Q: What is the target?

A: It is a bacterial NIL domain-containing protein, possibly just one domain of it.

Q: Here is the target's sequence: MAAKRISLRYWLTFAPEIGKKPLLYLMSKKFDVEFNVRSATADRDVFVMALEFTSTHEKIDEVVKWFEKQGVQVEPVEINTIEG

And here is the starting design, a 94-residue minibinder: GEEEAEEKTLKEALEILMAIMKNSDNDDEELEEEFEEVLEEIEELLEEGLSRIEIILKFFELLSIVAEATDYKFIVEILFRNGKKRFIISAKKQ

The predicted pose of the binder on its target:
Amino acid sequence: MAAKRISLRYWLTFAPEIGKKPLLYLMSKKFDVEFNVRSATADRDVFVMALEFTSTHEKIDEVVKWFEKQGVQVEPVEINTIEG
Amino acid sequence: GEEEAEEKTLKEALEILMAIMKNSDNDDEELEEEFEEVLEEIEELLEEGLSRIEIILKFFELLSIVAEATDYKFIVEILFRNGKKRFIISAKKQ
């Protein structure tokens, strides 16, 4: 009956104004969830990070909703290839 | 083309950012102050031997400052090797 722990990876895109807030730190204080930063792309106009969360699916969904509420664009990292 | 993905330690990654910042013609004093403040925070965290996640978060804060201060675009990957984090950094002036 224990909830299954999984690892899911997301792209988080921060607009410049949103990126000035310490959102990862705040998330780590609000949620008891394991995470790792996998990569980032940064220039003057964009800051994109790949975060990997390890927790129950329900908890990860809560974290994703929280980021979206802060104005962060969140997209799952998928392995599927769509190409003819 | 010769660039094999070179894995860098955190210290080496920081040295890259420092060199780019120093060699830029950036004249924004606020960004230079922010850069120095964050770098000092990273050095303090390293001396304390405390949370590795805080150091990583500060590293990306530093990256954001350099990206704002220069015309560089960065792509960074973090890998685990023997329990230590390694960095692959691509820096390209736009």

Where do they meet?

A: The binder's first strand forms backbone hydrogen bonds with target Arg38, Ala40 and Ala42. Its third helix covers a hydrophobic patch that includes target Leu24, Phe35, Val37, Phe47 and Met49, and the intervening loop meets target Arg44. All structures and binding changes here are computed, with none confirmed by measurement.

Q: Each step edits the best design so far, the current lead. Would you expect A67G to help this binder engage the target?

A: No, it is predicted to hinder engagement severely. Binder Ala67, in the third helix, rests against target Ala42 and Asp43, while the variant cannot be placed reliably. Glycine removes a methyl group and may also loosen the helix.

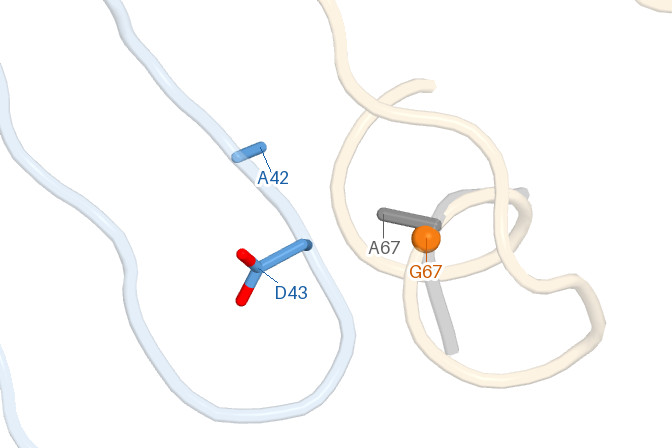
A67G overlaid on the earlier pose, with the old side chain gray, the new residue orange, and target Ala42 and Asp43 blue. Here and below, any dashes link polar atoms that lie close in one sampled model; the description keeps to bonds found in a majority of the models.

Q: True or false: L57M with Y72K would cost the binder some binding.

A: True, the predicted loss is large. The binder's helical Leu57 lies against target Leu24, and its first-strand Tyr72 grazes target Ala42 and Asp43. The variant has no dependable docking position, and neither replacement can be blamed alone.

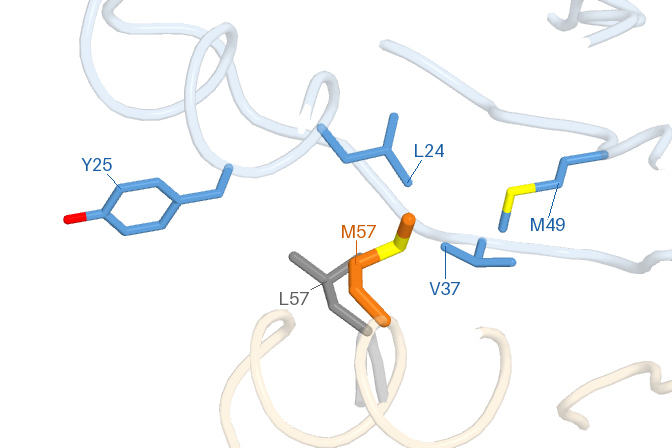
L57M overlaid on the earlier pose, near target Leu24, Tyr25, Val37 and Met49.

Q: I need a binder at least as good as the current lead. Does D71N with Q94F clear that bar?

A: No, it is predicted to fall far short. In the binder's loops, Asp71 forms a salt bridge with target Arg44, and Gln94 brushes target Asp43. Losing the charge may matter, but the replacements come together and their contacts are uncertain.

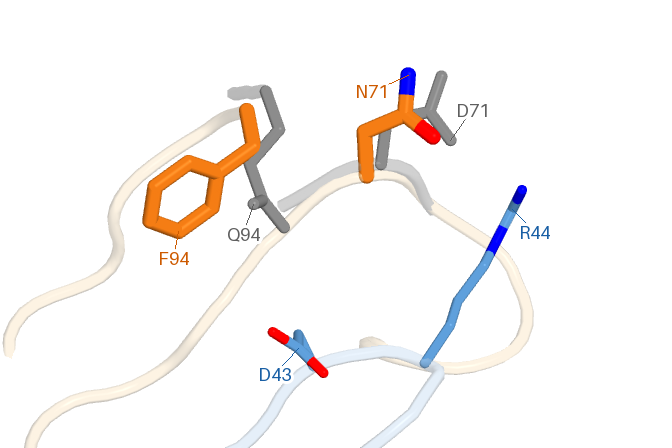
D71N and Q94F overlaid on the earlier pose, beside target Asp43 and Arg44.

Q: Would V76Q hurt how this binder sticks?

A: Yes, it's predicted to hurt badly. Binder Val76 pairs its backbone with target Ala40, and no convincing complex emerges with glutamine. Branched valine favors strands, so it may hold that backbone in shape.

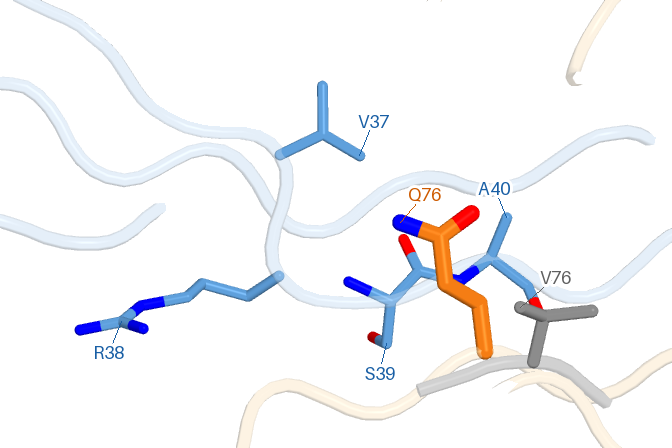
V76Q overlaid on the earlier pose, along target Val37 to Ala40.

Q: Would you expect K73F to help?

A: No, predicted engagement is much worse. Binder Lys73, in the first strand, leans on target Asp43. The variant's placement is unclear, but an aromatic ring plausibly suits that acidic neighbor less than a flexible, positive chain.

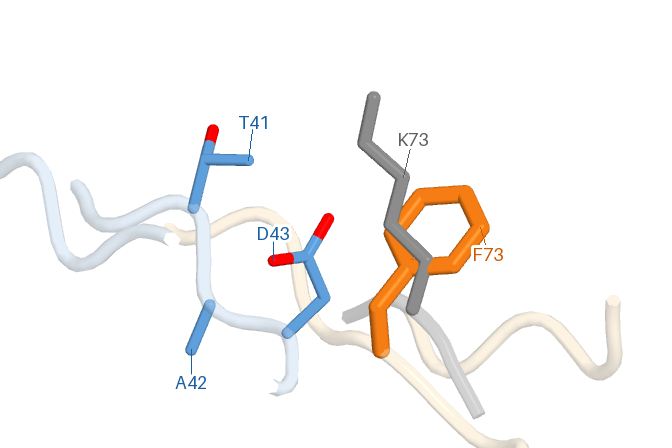
K73F overlaid on the earlier pose, beside target Thr41, Ala42 and Asp43.

Q: True or false: L63F would cost some binding.

A: True, predicted binding drops sharply. Binder Leu63 reaches from the third helix to target Ala42. Phenylalanine may be too bulky there, though there is no trustworthy arrangement to show a clash.

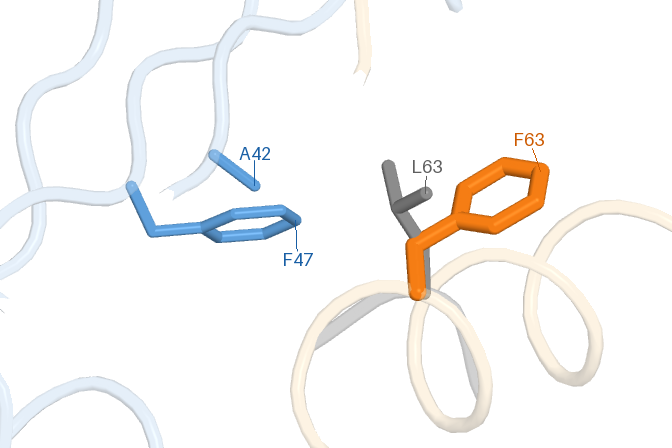
L63F overlaid on the earlier pose, near target Ala42 and Phe47.

Q: Does D71Q at least match the current lead?

A: No, it falls far short in the prediction. The salt bridge from binder Asp71 to target Arg44 gives way to a glancing contact, and binder Ile56 loses its packing against target Val37. Both variants that neutralize position 71 fare poorly, suggesting its charge matters in the starting design.

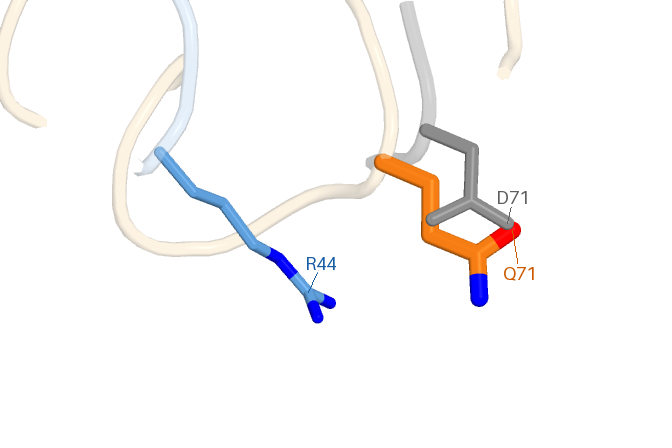
D71Q beside target Arg44.

Q: Would K73Y with K85R hurt?

A: Yes, it's predicted to hurt greatly. Binder Lys73 contacts target Asp43, and binder Lys85, in the second strand, just reaches target Asn36. Where the variant sits is unresolved. Another ring at 73 echoes K73F, but Arg85 could contribute too.

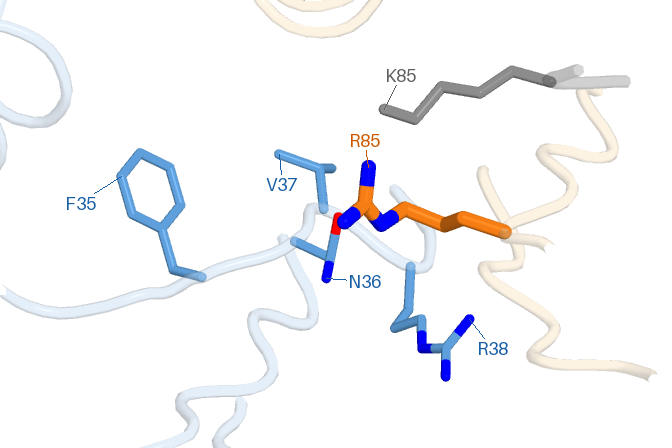
K85R overlaid on the earlier pose, along target Phe35 to Arg38.

Q: Should T70Q help the binder engage?

A: No, a large setback is expected. Binder Thr70 hydrogen-bonds to target Arg44 through its backbone, and the variant finds no reliable fit. Glutamine has the same backbone atoms, so that contact alone doesn't explain the loss. The starting design remains the current lead.

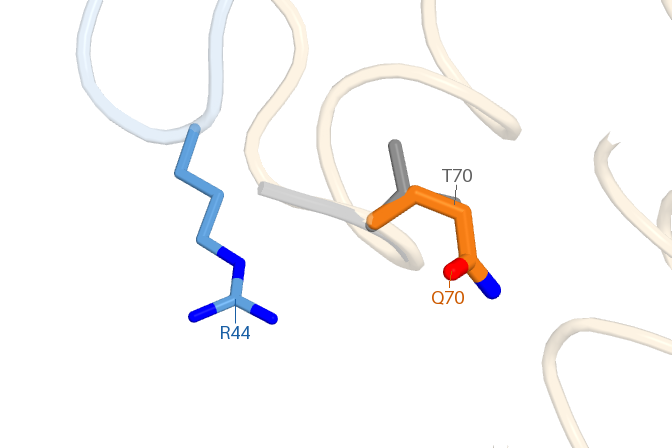
T70Q overlaid on the earlier pose, beside target Arg44.

Q: True or false: I78V would cost some binding.

A: False; it gains predicted binding and becomes the current lead. Like isoleucine, valine in this binder strand touches target Val37 and pairs with the backbone of target Arg38. It also packs against Arg38, while binder Ser64 gains contact with target Phe47. The smaller, still branched side chain may let the surfaces settle closer.

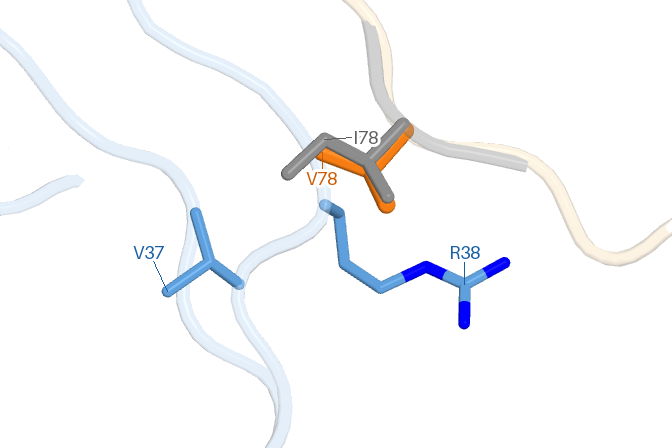
I78V beside target Val37 and Arg38.

Q: I need something at least as good as that. Does adding K73R clear the bar?

A: Yes, it is predicted to match it. Binder Arg73 keeps lysine's packing against target Asp43 and adds a salt bridge. That brings no clear gain, perhaps because water competes for the charges, so Lys73 stays.

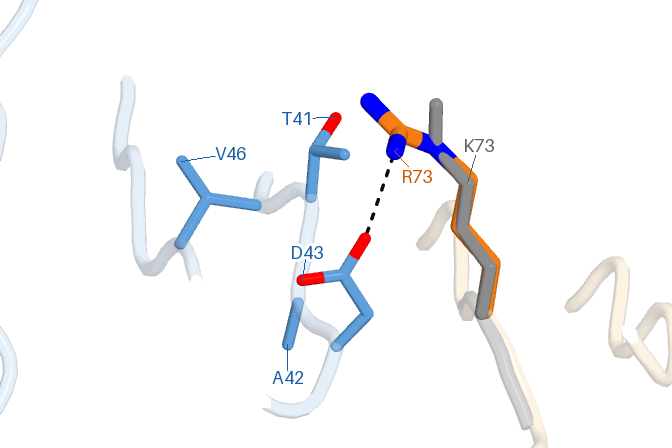
K73R near target Thr41, Ala42, Asp43 and Val46.

Q: Would F74I hurt how it sticks?

A: No, no real effect is predicted. Either residue in the binder's first strand pairs with target Ala42 through the backbone, which may explain the tolerance. Binder Leu63 gains contact with target Phe47, but the current lead stands.

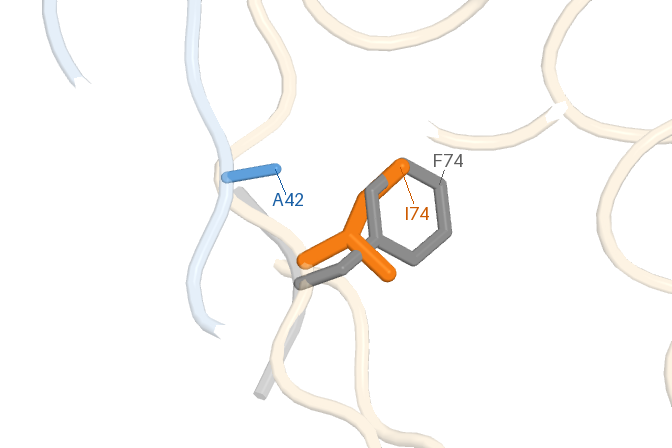
F74I beside target Ala42.

Q: Would you expect L57A with E68M to help?

A: Yes, the pair is predicted to help, and both third-helix replacements carry forward. In the current lead, binder Leu57 touches target Leu24, Tyr25 and Phe35; alanine keeps the first two. Binder Glu68 by now has a salt bridge with target Lys20, which methionine trades for packing against target Pro16 and Lys20.

Elsewhere, binder Glu34 gains packing against target Lys20, and binder Glu54 against target Tyr25 and Lys29. Methionine may suit the nonpolar carbons of proline and lysine, and alanine may let the helix shift, but their contributions cannot be separated.

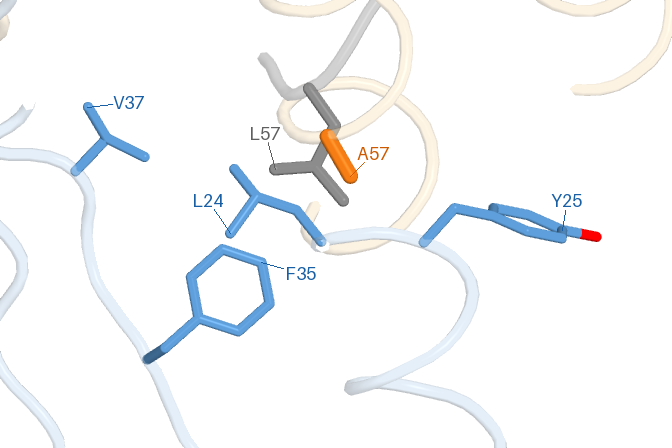
L57A near target Leu24, Tyr25, Phe35 and Val37.

Q: True or false: E61H would cost some binding.

A: False; predicted binding improves, making this the current lead. Histidine in the binder's third helix keeps glutamate's contacts with target Lys21 and Pro22 and adds a hydrogen bond to the backbone of target Lys20. Its ring can donate such a bond, unlike charged glutamate, which may explain the gain.

Binder Ala67 also recovers a backbone hydrogen bond with target Arg44 that the previous step removes. Meanwhile, binder Glu34 loses its packing and salt bridge with target Lys20, and binder Ser64 its packing against target Gly19.

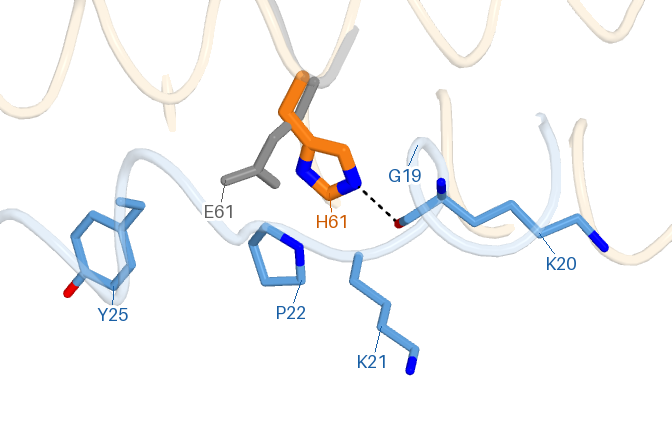
E61H near target Gly19, Lys20, Lys21, Pro22 and Tyr25.

Q: Does E54H meet the bar set by the current lead?

A: Yes, it is predicted to roughly match it. The binder's helical Glu54 touches target Tyr25 and forms a salt bridge with target Lys29. Histidine lies against both, perhaps offsetting the lost charge pair. Glu54 stays.

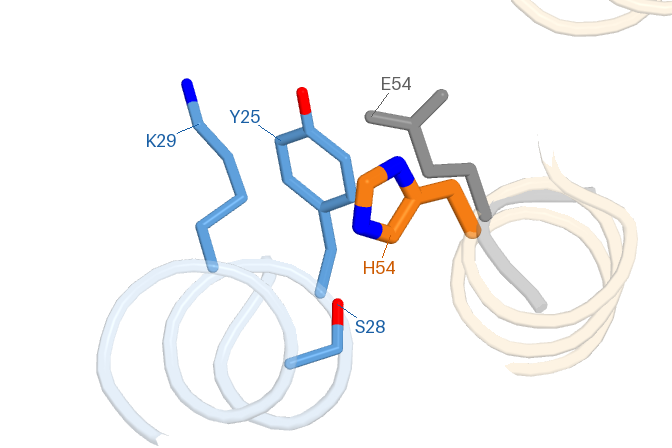
E54H near target Tyr25, Ser28 and Lys29.

Q: Would K73R hurt in this background?

A: No, again no real effect is expected. Binder Arg73 adds a salt bridge to the existing contact with target Asp43, and is not carried forward.

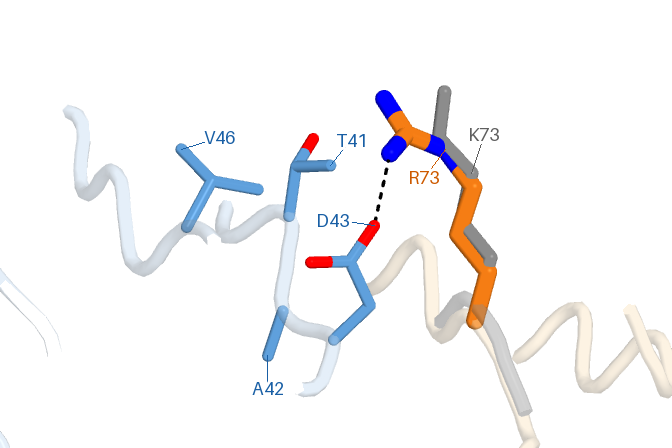
K73R beside target Thr41, Ala42, Asp43 and Val46.

Q: Which design is best overall?

A: The one carrying I78V, L57A, E68M and E61H. It is predicted to bind far better than the start, with a confidently modelled interface.

Its sequence is: GEEEAEEKTLKEALEILMAIMKNSDNDDEELEEEFEEVLEEIEELLEEGLSRIEIIAKFFHLLSIVAMATDYKFIVEVLFRNGKKRFIISAKKQ

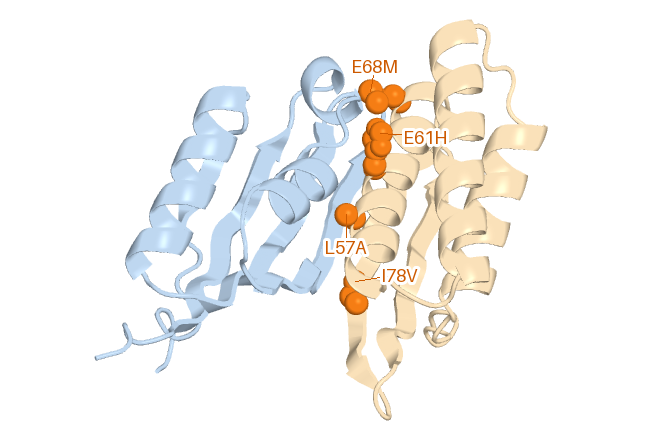
The final complex, with the target pale blue, the binder pale orange and the side chains changed by L57A, E61H, E68M and I78V as orange spheres.

Q: What does this target want from a binder?

A: The predictions favor a strand whose positions 74, 76 and 78 pair with target Ala42, Ala40 and Arg38. Hydrophobic strand formers suit it: phenylalanine or isoleucine at 74, and valine at 76 and 78. Beside target Asp43, binder position 73 does about equally well with lysine or arginine.

They also favor a helix that sets Ile53 against target Phe35, Phe60 against target Val37, Ala40 and Met49, and Leu63 and Ala67 against target Ala42. Binder His61 adds a hydrogen bond to the target's backbone, while binder Ala57 and Met68 are supported only as a pair.

Judging from the starting design, avoid glycine at 67, phenylalanine at 63 or 73, and glutamine at 70, 71 or 76, although binder Asp71 is not among the final design's main contacts. An extra salt bridge or packing contact alone does not guarantee better predicted binding.